# Reading a nanobody's interface with a DUF4258 protein, change by change

The target is a DUF4258 domain-containing protein from a Chloroflexota bacterium, possibly just one domain of it.

Target sequence: MEEYDYTPGGRRLTKHAARRLVDRYVDVDDVIDNFSQRFAQDDGAQVFVKRRKANGYDVVIADSAGIVTVLVNVSKREIHNLARNYGWR

The starting design is a nanobody (VHH) of 126 residues: QVQLVESGGGLVQAGDSLRLSCAASGRILSTSPAGWFRQALGKEREFVAVIIGRRGDTYYTDSVKGRFTISRDNAKNTVYLQMNSLKPEDTAVYYCARARRNLIDGYYDPDEYDYWGQGTQVTVSS

Here is the predicted structure of the unmutated complex.
Amino acid sequence: MEEYDYTPGGRRLTKHAARRLVDRYVDVDDVIDNFSQRFAQDDGAQVFVKRRKANGYDVVIADSAGIVTVLVNVSKREIHNLARNYGWR
Amino acid sequence: QVQLVESGGGLVQAGDSLRLSCAASGRILSTSPAGWFRQALGKEREFVAVIIGRRGDTYYTDSVKGRFTISRDNAKNTVYLQMNSLKPEDTAVYYCARARRNLIDGYYDPDEYDYWGQGTQVTVSS
């Protein structure tokens, strides 16, 4: 059995996603369950975006291997830049 | 299956330029992350440069900024590394790498790349 980190909701984390979460808090399960917007990106991954209560957005990116990365408290401008660069549709 | 073939290495003198090429065959998006890493004798493989996304955003390790330029030709699915003002400390085997995933913030980590070339030797004499 391979050793993996998981979210409390049982979603598998890649090594990269686990590293991103070391110094950051985001409720990954909440973002996926209660997103404001969802996209697909050029590489086939799903993108979940949730507006924070305060300023900013949390982003969870996932594919068949699990949670690929997280972006915490990013700006609306950064969301638009990411969408253009990675083909969020 | 994706295969990567590097070319363009060789023996040059300090101050010279070289251009490395990395042609990809197989099914991989031309805009997927494409990077160059290098490994000097007795050292770990280190990040050199990457080009990512539709815009072709580029990132470099500090020691090569201003001297090396990564570029790509999407029609040929080929990535290039233009190396100017070469120094003896640039001597290494240079590897190209490609990833299936977009590497928004993990591009410097060799473990994030799925496909690797066999490497091309660059030797810079003083």

Residues are numbered sequentially along each chain, without an antibody numbering scheme. All structures and outcomes here are computed predictions, and none has been checked by experiment.

The starting design sits on the target mainly through CDR2 and CDR3. In CDR2, R54, R55 and D57 all hydrogen-bond to the target's helical residue N85, and R54 also forms a salt bridge with the target's D42.

In CDR3, R101 pairs with the target's D63, N102 lies against its D43 and Y86, and I104 rests among its L71, L82 and Y86. The binder's acidic D105, D109 and E112 face a target helix bearing H16, R19 and R20.

Each change is made to the binder and judged against the running best, which at first is the starting design.

## I52V

What happens when isoleucine 52 in CDR2 is shortened to valine? I52V is predicted to be neutral. Isoleucine only grazes the target's N85 and Y86, and valine does the same, so the missing carbon seems to contribute little. The starting design remains the running best.

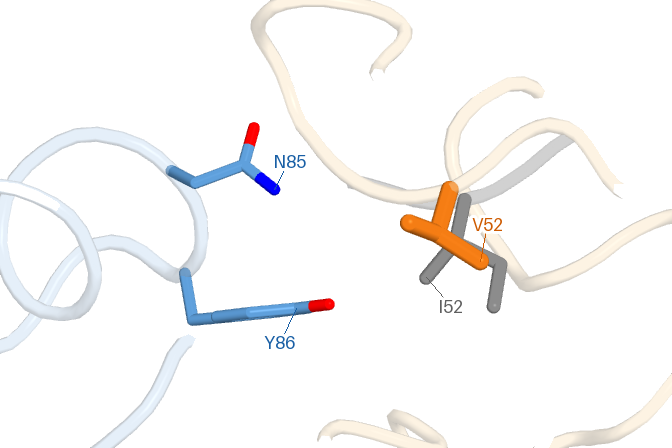
I52V near the target's N85 and Y86, with the old side chain in gray, the new one in orange and target residues in blue. Throughout, dashed lines are the polar contacts of just the one model drawn; some don't hold up in repeat predictions, and the text doesn't count them.

## R55N

How does asparagine compare with arginine at CDR2 position 55? R55N is predicted to be neutral and is not kept. Both residues lie against the target's N85 and hydrogen-bond to it through the backbone. Asparagine adds a further hydrogen bond to N85 and removes a positive charge from beside the target's R84. That looks helpful on paper, but brings no clear gain.

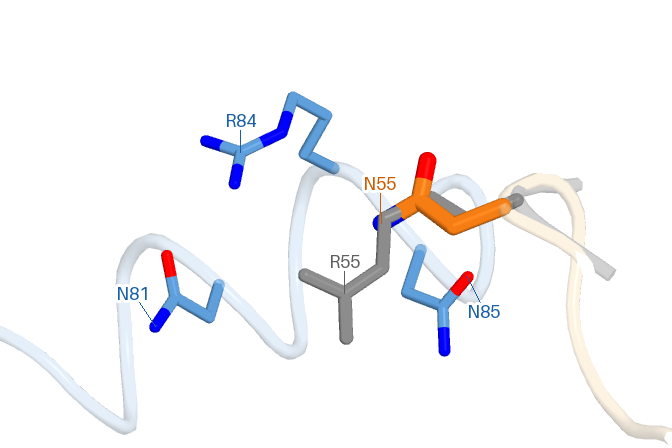
R55N with the target's N81, R84 and N85.

## N102S

What does serine do in place of asparagine 102 in CDR3? N102S is predicted to be strongly beneficial. Asparagine makes a backbone hydrogen bond to the target's D43 and leans on D43 and Y86. Serine keeps the backbone bond and the Y86 contact, and adds a side-chain hydrogen bond to D43.

Elsewhere, the binder's I52 gains a backbone hydrogen bond to the target's N85, and its D105 settles against the target's T69 and L71. A short hydroxyl side chain suits a nearby carboxylate, and its size may let both loops seat more closely. This design becomes the running best.

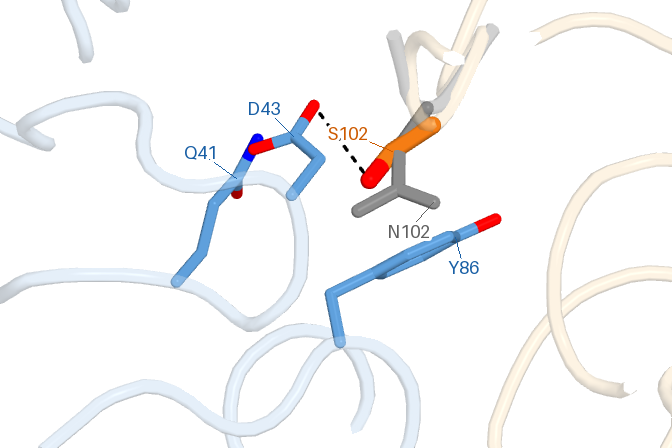
N102S with the target's Q41, D43 and Y86.

## D105N

What follows if aspartate 105 in CDR3 becomes its uncharged amide? D105N is predicted to be strongly deleterious. Aspartate forms a salt bridge with the target's R20, hydrogen-bonds to H16 and T69, and lies against R20, T69 and L71. Asparagine retains only the bond to H16.

The binder's E112 picks up a hydrogen bond to H16, and its R54 no longer sits near the like-charged R89 of the target, but these shifts do not compensate. Because the two side chains are nearly the same shape, the negative charge is probably what matters. D105 stays.

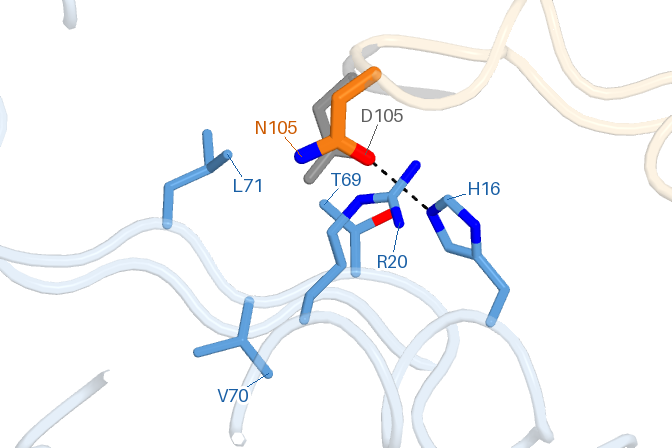
D105N with the target's H16, R20, T69 and L71.

## G53P

How does CDR2 respond to proline in place of glycine 53? G53P is predicted to be strongly deleterious. Glycine only brushes the target's N85, yet with proline the binder cannot be placed reliably, so there are no new contacts to read. Proline adds bulk and restricts the backbone, which may disturb the neighbours that grip N85. The change is discarded.

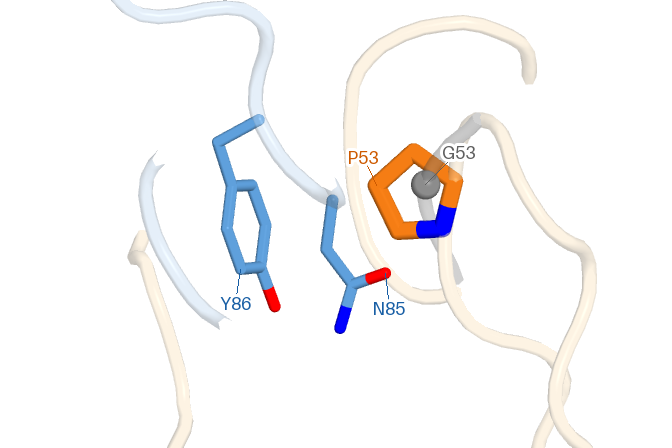
G53P with the target's N85 and Y86.

## L29R

What comes of exchanging leucine 29 in CDR1 for arginine? L29R is predicted to be beneficial. Leucine hardly reaches the target's D42, whereas arginine lies along both D42 and D43. No salt bridge appears, but a long, positive side chain plausibly suits this acidic loop better than a hydrophobic one. L29R joins N102S in the running best.

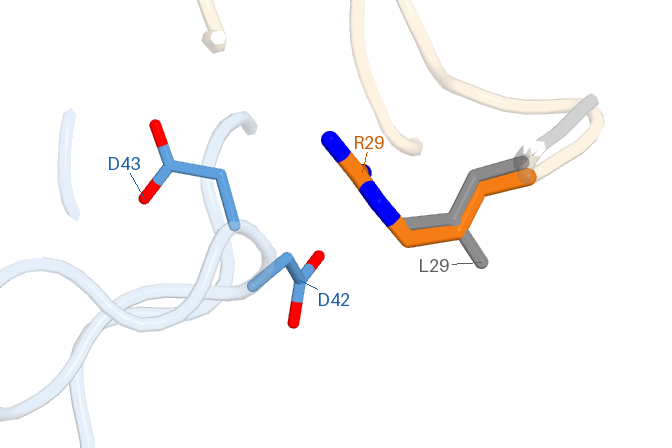
L29R with the target's D42 and D43.

## I52K

How does lysine fare at position 52? I52K is predicted to be beneficial. In the running best, isoleucine touches the target's Y86 and makes a backbone hydrogen bond to N85. Lysine trades these for a hydrogen bond to Y86, while the binder's R54 and D105 lose contact with the target's G87 and L71, respectively.

Since valine made no difference earlier, the gain may come from lysine's reach and polar tip, which neither branched residue offers. I52K is carried forward.

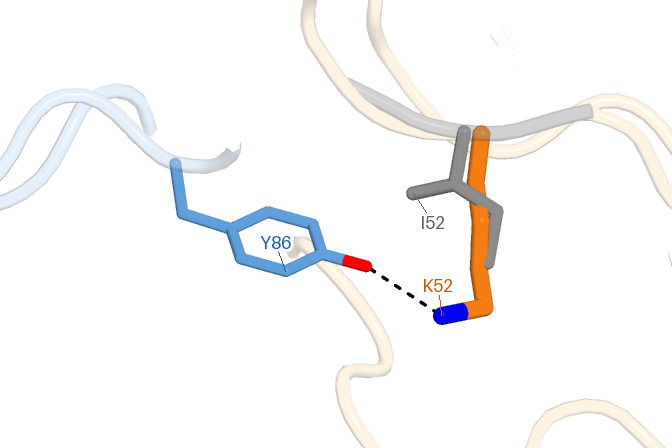
I52K with the target's Y86.

## P110E

What is the effect of glutamate in place of proline 110 in CDR3? P110E is predicted to be neutral. Neither residue makes a lasting contact with the target, so the new charge has no evident partner, and the loop appears to cope without proline's rigidity. The running best is unchanged.

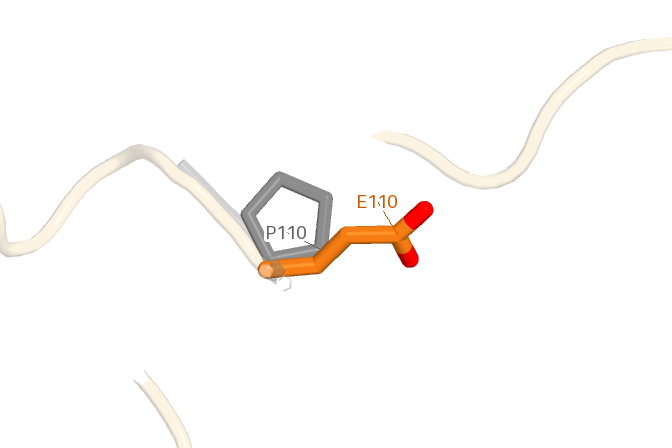
P110E, with no target residue close enough to be drawn.

## G53N

What about asparagine at position 53? G53N is predicted to be strongly deleterious. Where glycine skims the target's N85 and Y86, asparagine presses against both and hydrogen-bonds to Y86. Its neighbours pay for this: the binder's K52 loses its bond to Y86, and R54 and R55 each lose a backbone hydrogen bond to N85.

Together with the proline result, this suggests that the loop needs glycine's small size or backbone freedom. A residue can gain contacts while the design as a whole loses. G53 stays.

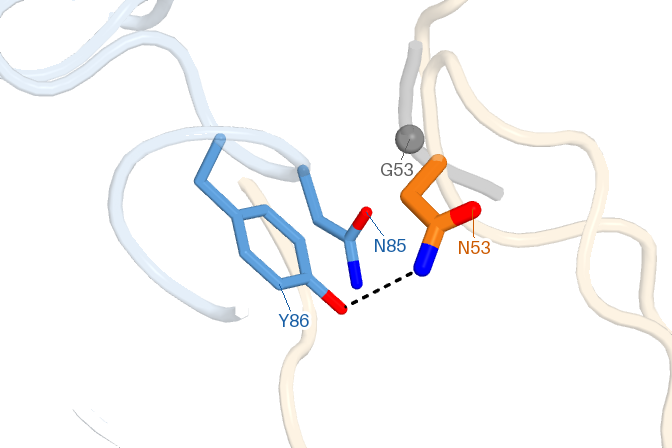
G53N with the target's N85 and Y86.

## I104M

How does methionine compare with isoleucine at CDR3 position 104? I104M is predicted to be deleterious and is dropped. Isoleucine nestles against the target's L71, L82 and Y86. Methionine keeps L82 and Y86 but exchanges L71 for I61. Both side chains are hydrophobic, so the difference probably lies in shape, with the stiffer, branched isoleucine fitting this patch better.

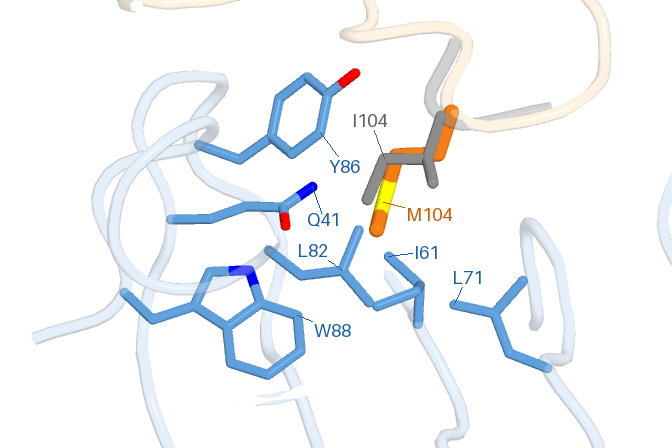
I104M with the target's I61, L71, L82 and Y86.

## R55I

What does hydrophobic isoleucine do at position 55? R55I is predicted to be neutral. Like arginine, it touches the target's N85 and makes the backbone hydrogen bond to it, and it adds contact with R84. As with asparagine, an extra side-chain contact here yields no clear advantage, and the running best keeps R55.

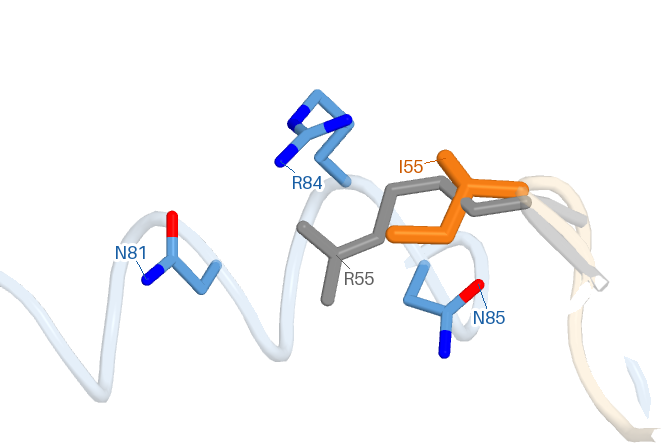
R55I with the target's N81, R84 and N85.

## G106Y

What happens when glycine 106 in CDR3 becomes tyrosine? G106Y is predicted to be strongly deleterious. Glycine has only slight contact with the target's H16, while tyrosine lies against it. The binder's adjacent D105 loses its hydrogen bond to H16 and its close fit against H16 and R20, although E112 gains a bond to H16.

The ring seems to crowd D105 out of position, though the loss of glycine's flexibility could also contribute. The change is not kept.

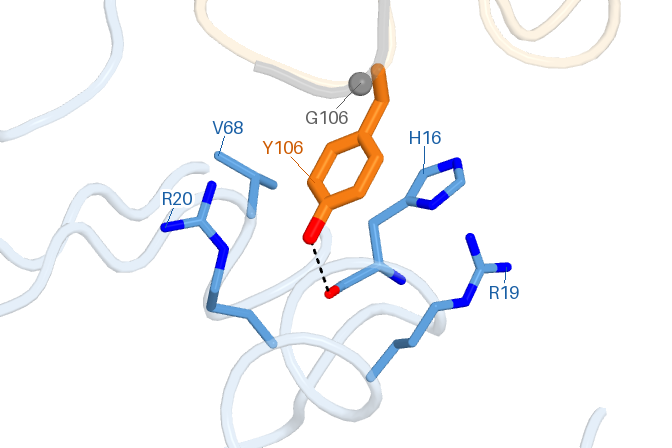
G106Y with the target's H16, R19 and R20.

## R101D

What follows from reversing the charge at CDR3 position 101? R101D is predicted to be strongly deleterious. Arginine forms a salt bridge with the target's D63 and rests on V68. With aspartate, no dependable binding arrangement emerges. A short acidic side chain cannot make that bridge and would probably be repelled by D63. R101 is retained.

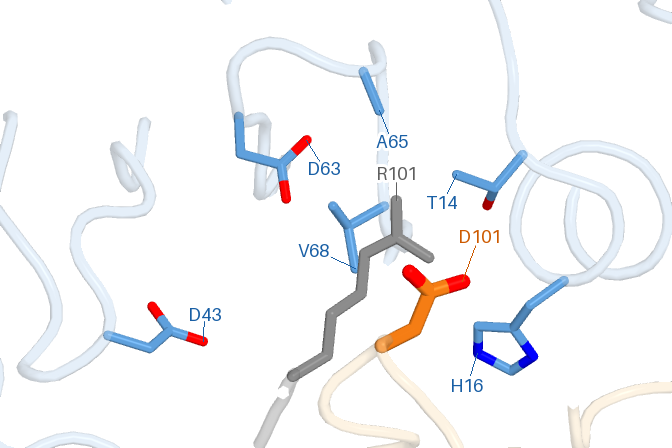
R101D with the target's D43, D63 and V68.

## R55G

What if position 55 has no side chain at all? R55G is predicted to be neutral. Glycine gives up arginine's close contact and backbone hydrogen bond with the target's N85, leaving only a light touch. With asparagine, isoleucine and glycine all on a par with arginine, this position appears to bear little of the load. The running best stands.

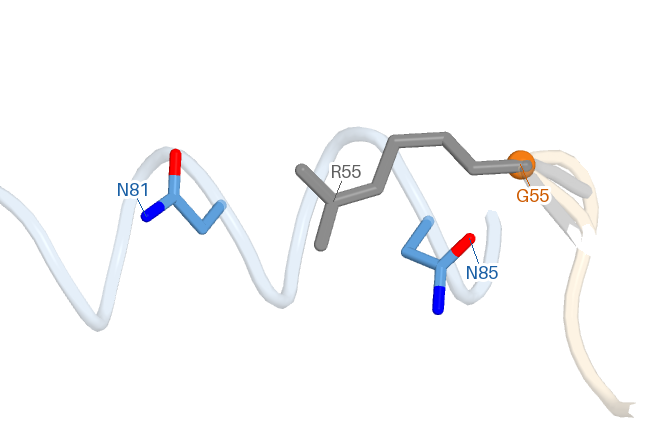
R55G with the target's N81 and N85.

## R101F

How does an aromatic ring fare at position 101? R101F is predicted to be strongly deleterious and is set aside. Phenylalanine might in principle replace arginine's contact with the target's V68, but it offers D63 neither a charge nor a hydrogen-bond donor. The modelled placement becomes too uncertain to interpret, which suggests that bulk alone cannot stand in for arginine.

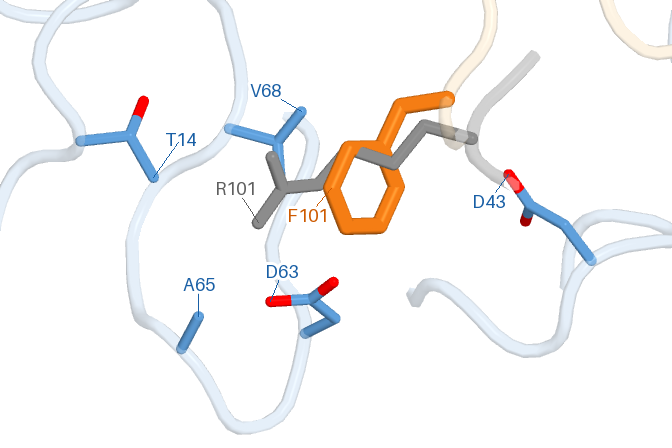
R101F with the target's D63 and V68.

## R101Q

What does polar, uncharged glutamine do at the same position? R101Q is predicted to be strongly deleterious. Glutamine still hydrogen-bonds to the target's D63, but the salt bridge and the V68 contact are gone. Reaching the same partner is apparently not enough without arginine's charge, its length or both. This change is also dropped.

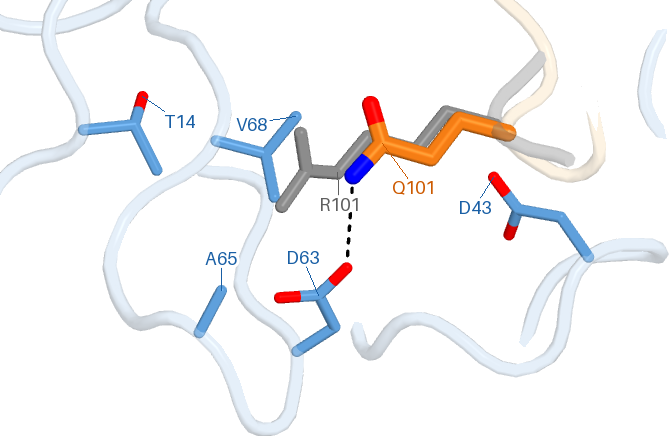
R101Q with the target's D63 and V68.

## R101N

And how does the shorter amide, asparagine, fare there? R101N is predicted to be strongly deleterious. Arginine's contacts with the target's D63 and V68 give way to a complex with no trustworthy orientation. Like the other replacements, asparagine lacks both the reach and the positive charge, so these designs cannot say which matters more. R101 stays.

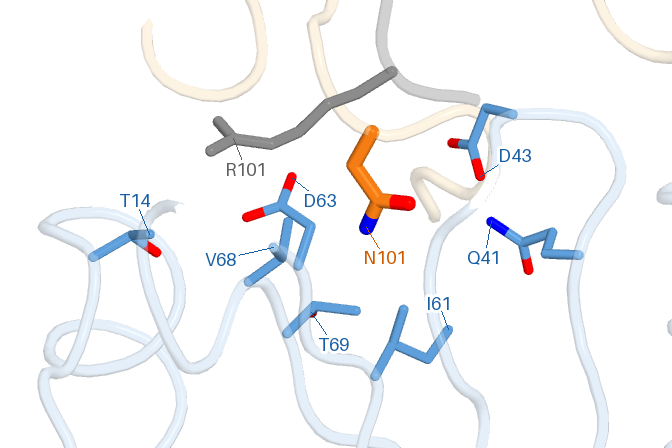
R101N with the target's D43, D63 and V68.

## The overall best design

The best design carries L29R/I52K/N102S. It is predicted to be a large improvement on the start, and its interface is modelled with confidence.

Final sequence: QVQLVESGGGLVQAGDSLRLSCAASGRIRSTSPAGWFRQALGKEREFVAVIKGRRGDTYYTDSVKGRFTISRDNAKNTVYLQMNSLKPEDTAVYYCARARRSLIDGYYDPDEYDYWGQGTQVTVSS

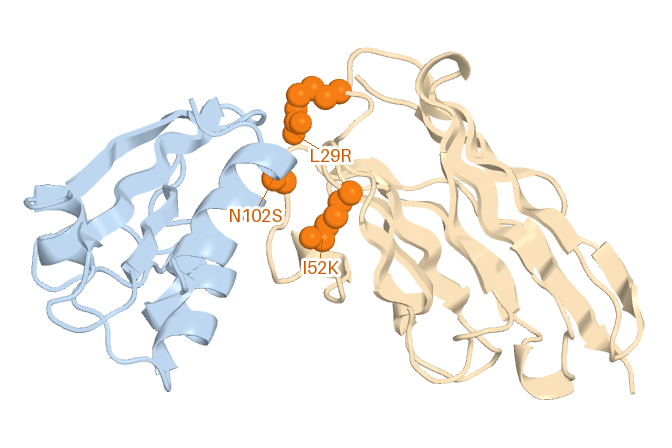
The whole final complex, with the target in pale blue, the binder in pale orange and the side chains that differ from the start as orange spheres.

## What this target wants from a binder

The predictions favor a CDR3 that matches the target's charges: arginine at binder position 101 for D63, and aspartate at 105 for R20 and H16. Between them, they favor a small hydroxyl side chain at 102 for the target's D43, and branched, hydrophobic isoleucine at 104 for its L71, L82 and Y86.

In the other loops, they favor arginine at 29 beside the target's D42 and D43, and lysine at 52 to hydrogen-bond with its Y86. The binder's R54, D57 and D109 keep their contacts with the target's D42, N85 and R19, but were never varied, so their importance is untested. Binder positions 55 and 110 tolerate the replacements tried.

The predictions argue against removing the charge at 101 or 105, putting methionine at 104, or replacing the glycines at 53 and 106, where a new side chain can gain contacts at the expense of its neighbours' hydrogen bonds.